Designing an antibody against a Paenibacillus acyl carrier protein

The target is an acyl carrier protein from Paenibacillus, a type of small protein that ferries growing acyl chains between enzymes.

Target sequence: MLLMDVKKELGEVLSNGLASTQIQEELHDDTSLLRDIGLDSVQLIELVVAIEQRFGVAVFDDDLSPDLFDKYDRLCNYILNKVNAR

The binder is an antibody Fv, starting from these chains: VH: EVQLEESGGGLVTPGGSLRLSCAASGYTSFLPIESWVRQTPEKRLEWVAFIINFGNTKSYPDTVKGRFTISRDDAKNTLYLQMSSLQSEDTAMYYCTRYSRRQSLYWGRGTTLTVSS VL: QAVVTQESALTTSPGETVTLTCRSSTGAGVKPSLVNWVQEKPDHLFTGLIGAANNRRAGVPVRFSGSLIGGKAALTITGAQTEDEAIYFCALFYSGVLVFGGGTKLTVL

Backbone model:
């Protein structure tokens, strides 16, 4: 799986019930899910579950930090690394 | 293991004020939801405050809004509940909780608040 | 405000399988990501059992499992034991609120 595939699929996860349907137009590598998109803690929990289901990976609580959600590229690379380590 | 210890409860007359504290020890990770929950004498659990988005969003039920304030000191890993204009129906055991998706809710042992003349 | 409904009481016997349910008044069912189960034992001892509908907390016996059945959240105890006698609450996180059910008192005879 390529990074661009992860970016596309994560964008679909976000647009499908977590944020506005137009969110993919707002997603750039430096987009902060916390500041720019404004996901709250409940939405972040829903996002983590959706990531696990969509990508078939396990997200551990110790991996979660504000820095992980502060840049879209960082979150996508985290997911890519989890997928490739399977 | 995360352990939570509440303190600051006691006996207060109606209209009084009190601050509860919750010290956390052990493992701490990104915890997007921290809250105060009370158990009434009737054994009902009632949420009274929570704090999310790294402290940016605070939420309260109408029964305590304007009287209770949740806050956090990240350096001390401590959660607070400032209570004012206390009423007899605020009498309860107060618990702090922290939410982890994989570990569910962490609970303290609670601290008792009694509001009585 | 959402109302969370649980059975008020259930009775089972050692070795039996028992299922506790949790339903939200919103009518759309419960979101699995936001469902939690909590056990209260004597002396006000609260323990989180299940997070995100089906994630068993480390150290919780494997006989406890969480699921969604017919739009309700369920806590199943497979092979109940006498020490499982307790009050069980479900808790639902919604954006801006946390709602508890009334609790189910489980008696194991």
């Amino acid at each position: 799986m390529l990074l661009m595939d992860v970016k596309k699929e994560l964008g679909e996860v976000l647009s499908n019930g977590l944020a506005s349907t137009q969110i993919q137009e707002e997603l750039h590598d430096d987009t902060s899910l916390l500041r720019d998109i404004g996901l709250d803690s409940v939405q972040l929990i829903e996002l983590v579950v959706a990531i696990e289901q969509r990508f078939g990976v396990a997200v551990f609580d110790d991996d979660l930090s504000p820095d992980l959600f502060d840049k879209y590229d960082r979150l996508c690379n985290y997911i890519l690394n989890k997928v490739n380590a399977r | 293991e995360v352990q939570l210890e509440e303190s600051g409860g006691g006996l207060v007359t109606p209209g009084g004020s009190l601050r509860l504290s919750c010290a956390a020890s052990g493992y701490t990770s990104f915890l997007p939801i921290e809250s105060w929950v009370r158990q009434t004498p009737e054994k009902r659990l009632e949420w009274v405050a929570f704090i999310i988005n790294f402290g940016n969003t605070k939420s309260y039920p109408d029964t305590v809004k304007g009287r209770f304030t949740i806050s956090r000191d990240d350096a001390k890993n401590t959660l607070y509940l400032q209570m004012s204009s206390l009423q007899s129906e605020d009498t309860a055991m107060y618990y702090c909780t922290r939410y982890s998706r994989r570990q569910s809710l962490y609970w303290g042992r609670g601290t008792t608040l009694t509001v009585s003349s | 405000q959402a109302v969370v409904t649980q059975e008020s009481a259930l009775t089972t016997s050692p070795g039996e399988t028992v299922t506790l349910t949790c339903r939200s008044s919103t009518g759309a069912g419960v979101k699995p990501s936001l469902v939690n189960w909590v056990q209260e034992k004597p002396d006000h001892l609260f323990t989180g059992l299940i997070g995100a509908a089906n994630n068993r907390r480390a150290g919780v016996p494997v006989r406890f499992s969480g699921s969604l059945i017919g739009g309700k959240a369920a806590l199943t105890i497979t092979g109940a034991q006498t020490e499982d006698e307790a009050i069980y609450f479900c808790a639902l996180f919604y954006s801006g609120v946390l709602v508890f059910g009334g609790g189910t008192k489980l008696t194991v005879l």

Residues are numbered sequentially along each chain, not by an antibody convention. The target site covers the helical stretch from S41 to Q53, the neighbouring loop residues L34, L39 and D40, and a region from V59 to F69. Every structure and outcome here is computed, and none has been tested experimentally. Each step is compared with the reference, the best design so far. Binder residues are marked heavy-chain or light-chain.

Problem: Is heavy-chain Y27F+R102K predicted to bind better than the reference, worse, or the same?

Solution: About the same. These conservative mutations remove a hydroxyl in CDR-H1 and keep a positive charge in CDR-H3. Neither the start nor the variant settles into a reliable pose, so there are no contacts to compare.

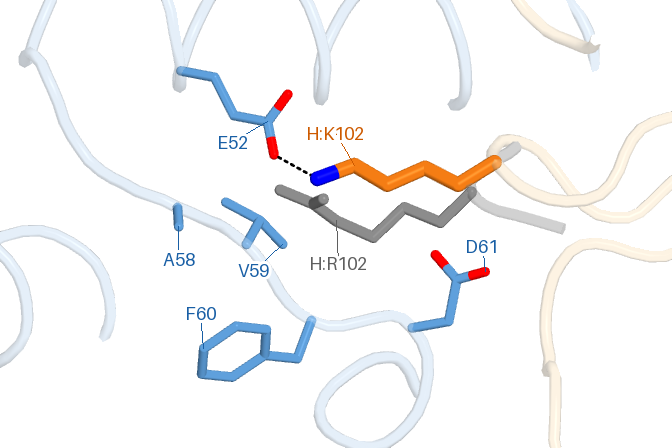
Heavy-chain R102K near target E52 and V59 to D61, with the old side chain gray, the new one orange and target residues blue, as in all the close-ups. These views use one predicted model apiece and draw its polar contacts as dashes; the text counts only contacts that most of the models share.

Problem: How does heavy-chain R101F alter recognition of the target?

Solution: Predicted recognition is essentially unchanged. An aromatic ring replaces a charge in CDR-H3, but the binder's placement stays uncertain. The start remains the reference.

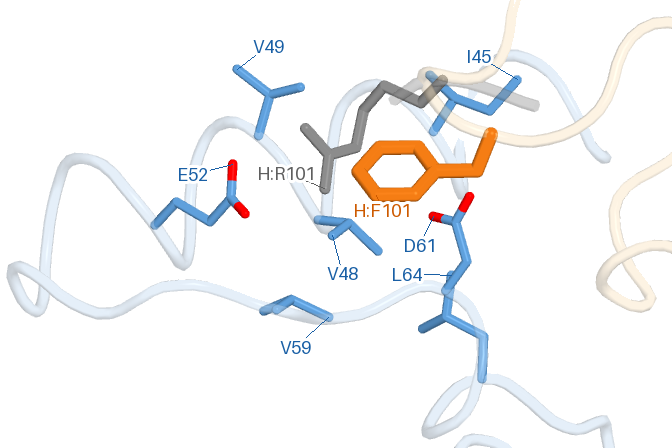
Heavy-chain R101F with target V48, E52 and V59.

Problem: Can I order heavy-chain P32Y without worrying about losing binding?

Solution: By prediction, yes: binding should improve greatly, and the mutation is kept. A credible pose appears, although the new CDR-H1 tyrosine only grazes target S41. So light a contact hardly explains the gain. Removing proline's backbone constraint may let the loop present its other side chains better.

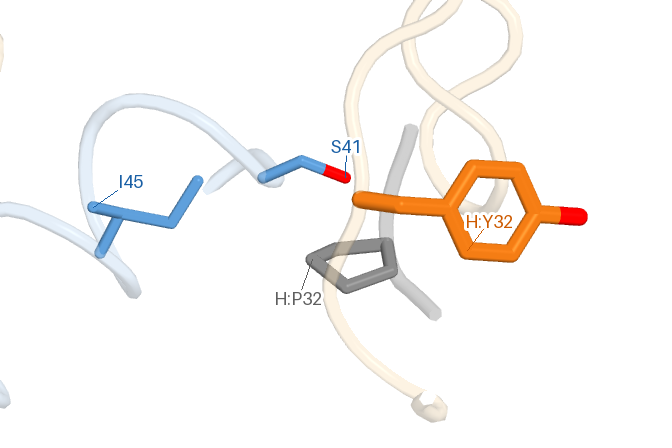
Heavy-chain P32Y with target S41 and I45.

Problem: How does heavy-chain L31H+S100W compare with the reference?

Solution: Its predicted binding is far worse. Heavy-chain L31 in CDR-H1 lies against target S41, L44, I45 and L64, while heavy-chain S100 in CDR-H3 brushes D61. With both replaced, the pose becomes unreliable. Polar histidine may suit that greasy patch poorly, or tryptophan may be too bulky, but the pair cannot be separated.

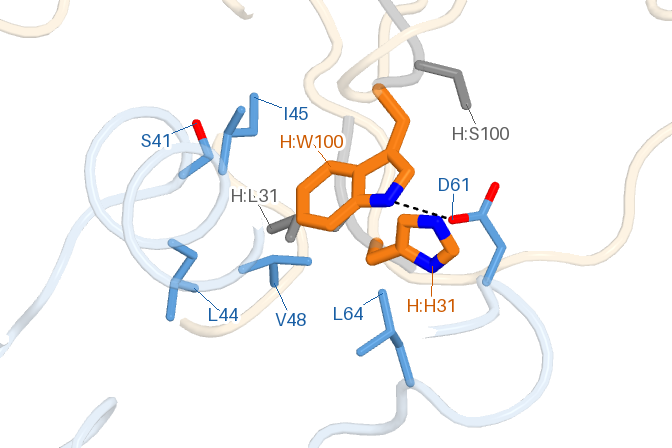
Heavy-chain L31H+S100W with target L44, I45, D61 and L64.

Problem: What does heavy-chain I52T do to recognition?

Solution: Recognition improves in the model, and this becomes the reference. The CDR-H2 isoleucine touches target D40 and S41, whereas threonine touches only S41. Elsewhere, heavy-chain F50 now meets V42, heavy-chain T57 hydrogen-bonds to D40, and light-chain S95 hydrogen-bonds to E46. A smaller, more polar residue probably lets the loop sit more snugly.

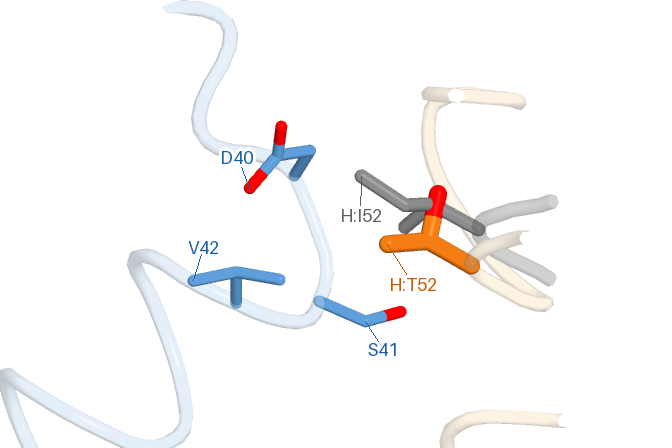
Heavy-chain I52T with target D40, S41 and V42.

Problem: Can I order light-chain F93Y and expect to keep binding?

Solution: No, predicted binding drops. The CDR-L3 phenylalanine rests on target I45, but tyrosine finds no stable contact. Heavy-chain I33 leaves S41, and light-chain S33 and S95 lose their hydrogen bonds to E52 and E46. Heavy-chain R102 gains one to the V59 backbone. The added hydroxyl seems to shift the wider interface.

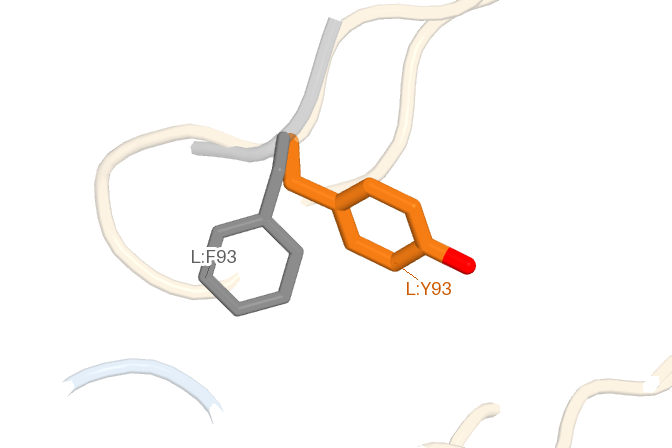
Light-chain F93Y, with the old binder laid onto the new pose and no target residue close enough to draw.

Problem: Is heavy-chain F54V + light-chain S95R better than the reference, worse, or the same?

Solution: Better, as modelled, and both are carried forward. In CDR-H2, valine trades phenylalanine's contact with target L34 for D40 and S41, preserving the backbone hydrogen bonds to S41. In CDR-L3, arginine gives up serine's hydrogen bond to E46 and only skims V42 and E46. Heavy-chain N53 gains a backbone hydrogen bond to S41 and heavy-chain T57 packs against D40, while heavy-chain L31 leaves S41. A closer CDR-H2 fit is plausible, but neither mutation is tested alone.

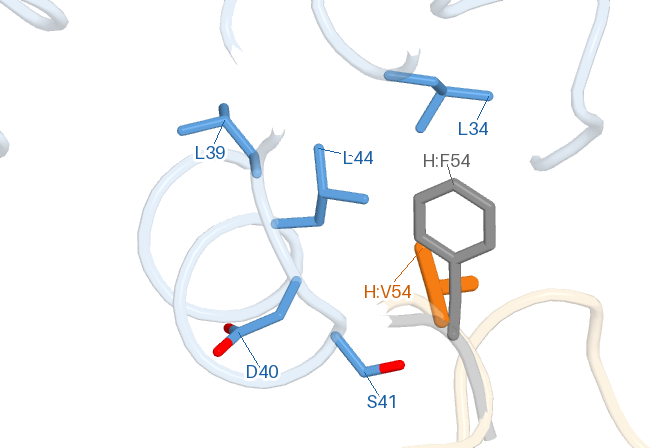
Heavy-chain F54V with target L34, D40 and S41.

Problem: How does heavy-chain N53R change recognition?

Solution: Predicted recognition worsens. The CDR-H2 asparagine hydrogen-bonds to target S41 through both backbone and side chain, and arginine keeps only the backbone bond. Heavy-chain V54 reaches L44, but heavy-chain L31 loses L64 and heavy-chain S100 loses its hydrogen bond to D61. The short amide apparently matches the serine better than a long, charged side chain.

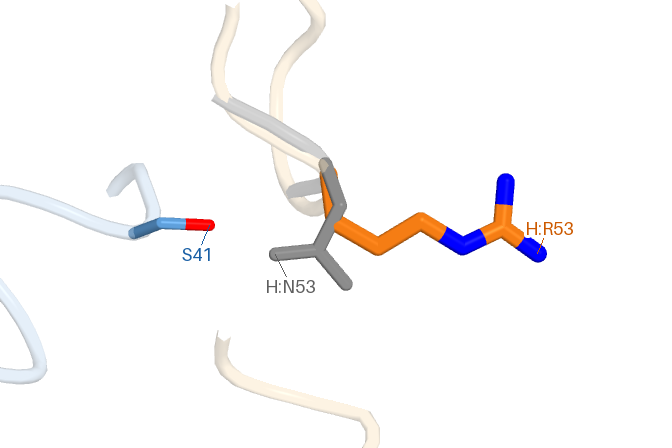
Heavy-chain N53R with target S41.

Problem: Is heavy-chain L31M safe to order?

Solution: Yes, predicted binding holds steady, so the reference stays. Methionine keeps leucine's contacts with target L44, I45 and L64 and exchanges F69 for V48. Heavy-chain Y32 adds a backbone hydrogen bond to S41, and heavy-chain V54 touches L44. This hydrophobic patch appears to accept either aliphatic shape.

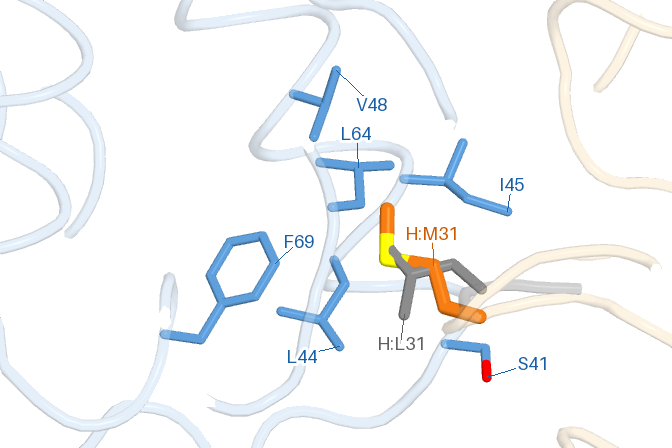
Heavy-chain L31M with target L44, I45, V48, L64 and F69.

Problem: Where does heavy-chain F30Y stand against the reference?

Solution: About level in predicted binding, and it is not adopted. Either CDR-H1 ring lies against target L64, S65, P66 and F69. The ring presumably does the work, with the hydroxyl merely tolerated.

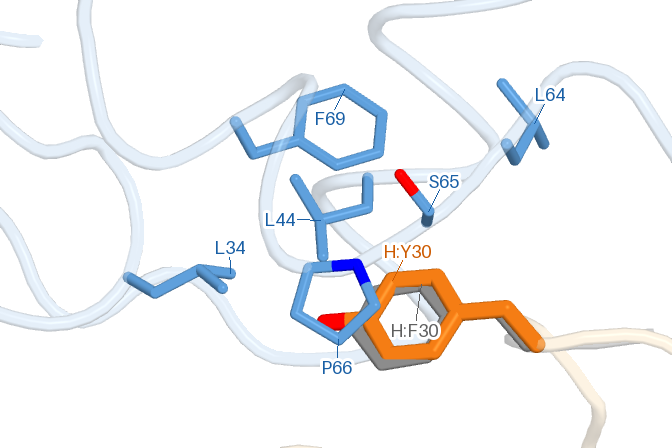
Heavy-chain F30Y with target L64, S65, P66 and F69.

Problem: How does light-chain L34S affect recognition?

Solution: Modelled recognition is much the same, and the reference stands. The CDR-L1 leucine has only glancing contact with target V49, and serine has no lasting contact, suggesting a peripheral position. Light-chain F93 also comes off I45, so losing that contact alone probably does not explain the light-chain F93Y result.

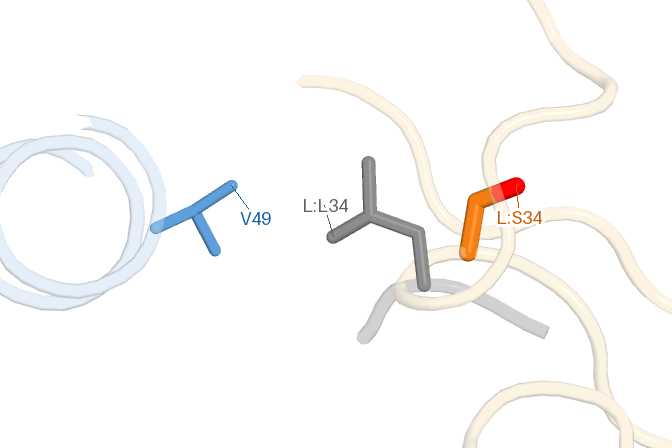
Light-chain L34S with target V49.

Problem: Can I order heavy-chain T52Y without risking binding?

Solution: No, binding is predicted to fall sharply. Tyrosine keeps threonine's contact with target S41 and extends to V42, but heavy-chain I33 and F50 both lose V42, and heavy-chain T57 loses its hydrogen bond to D40. New contacts from heavy-chain L31 to S41 and heavy-chain V54 to L44 do not compensate. The ring likely crowds out its neighbours, consistent with threonine also beating the larger isoleucine.

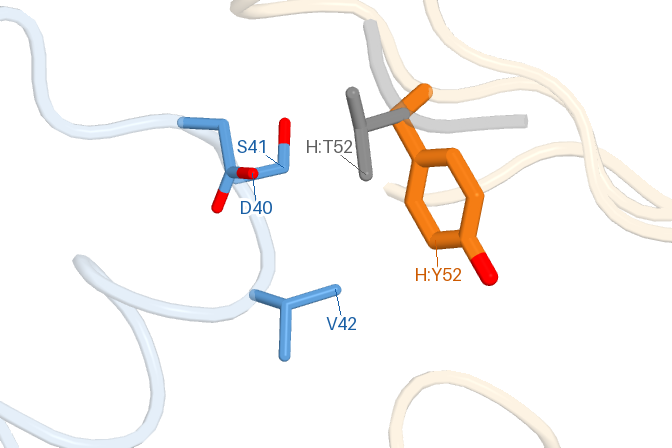
Heavy-chain T52Y with target D40, S41 and V42.

Problem: Is heavy-chain R102V better, worse, or the same?

Solution: About the same by prediction, so arginine stays. It leans on target F60, whereas valine leans on D61, and heavy-chain V54 picks up L44. A positive charge seems dispensable at this CDR-H3 position.

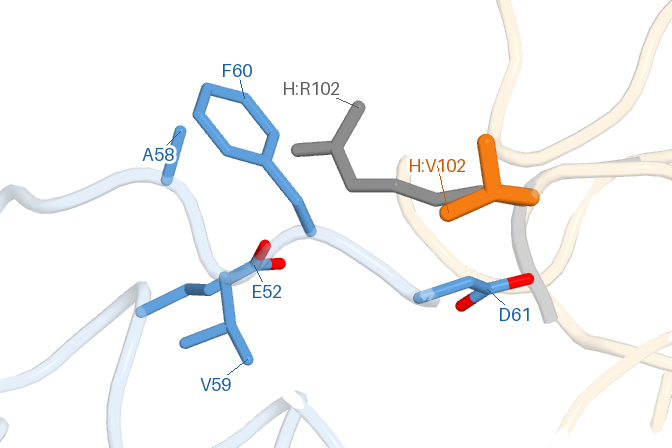
Heavy-chain R102V with target F60 and D61.

Problem: How does heavy-chain R101L alter recognition?

Solution: Predicted recognition barely moves, and the reference is retained. Arginine forms a salt bridge with target E52 and a hydrogen bond to the V59 backbone, while leucine packs against V48 instead. The hydrogen bond to D61 passes from heavy-chain S100 to S29, and heavy-chain L31 regains S41. Hydrophobic packing may offset the lost polar bonds.

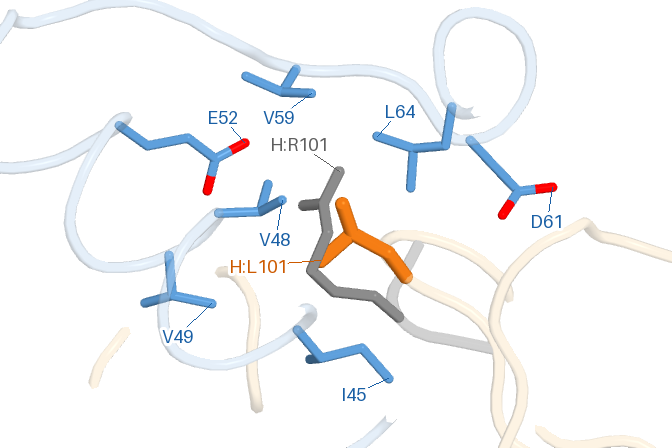
Heavy-chain R101L with target V48, E52 and V59.

Problem: Can I order heavy-chain I33W+V54E without worrying about binding?

Solution: No, a large loss is predicted. Heavy-chain I33 in CDR-H1 sits on target V42 and I45, and heavy-chain V54 sits on D40 and S41 with backbone hydrogen bonds to S41. The variant has no dependable pose. Tryptophan could overfill the space, and glutamate could be repelled by D40. Either or both may be responsible.

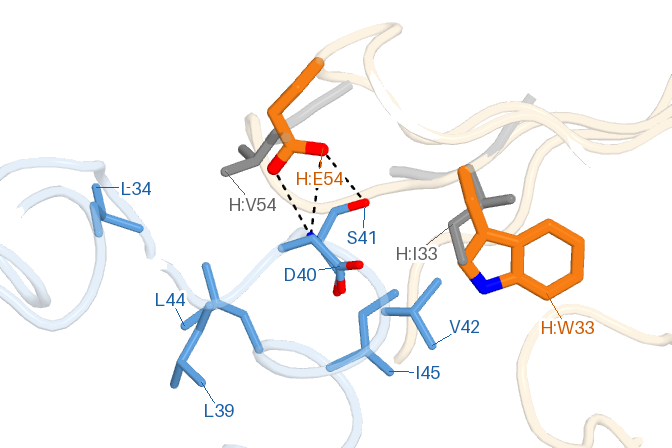
Heavy-chain I33W+V54E with target D40, S41, V42 and I45.

The best design overall carries heavy-chain P32Y+I52T+F54V and light-chain S95R. Its modelled interface is confident, and it is predicted to bind far better than the start.

Final sequences: VH: EVQLEESGGGLVTPGGSLRLSCAASGYTSFLYIESWVRQTPEKRLEWVAFITNVGNTKSYPDTVKGRFTISRDDAKNTLYLQMSSLQSEDTAMYYCTRYSRRQSLYWGRGTTLTVSS VL: QAVVTQESALTTSPGETVTLTCRSSTGAGVKPSLVNWVQEKPDHLFTGLIGAANNRRAGVPVRFSGSLIGGKAALTITGAQTEDEAIYFCALFYRGVLVFGGGTKLTVL

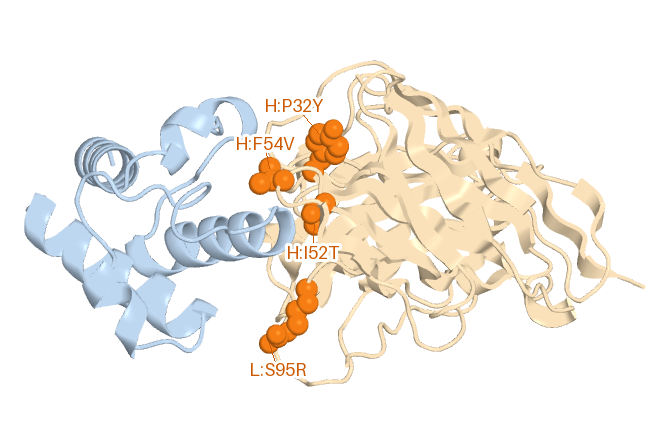
The final complex, with the target pale blue, the binder pale orange and the side chains that differ from the start as orange spheres.

For this target, the predictions favor hydrophobic cover over V42, L44, I45, L64, P66 and F69. That means an aromatic ring at heavy-chain 30 and leucine or methionine at heavy-chain 31, supported by heavy-chain I33, F50 and Y99 and light-chain F93. Tyrosine is strongly preferred to proline at heavy-chain 32.

Around target D40 and S41, they favor compact side chains and hydrogen bonds, supplied by heavy-chain T52, N53, V54 and T57. Heavy-chain 101 and 102 and light-chain 34 are more forgiving, and even the salt bridge to target E52 can be traded for packing. The changes to avoid are bulk at heavy-chain 52, arginine at heavy-chain 53, tyrosine at light-chain 93, and the heavy-chain pairs L31H+S100W and I33W+V54E.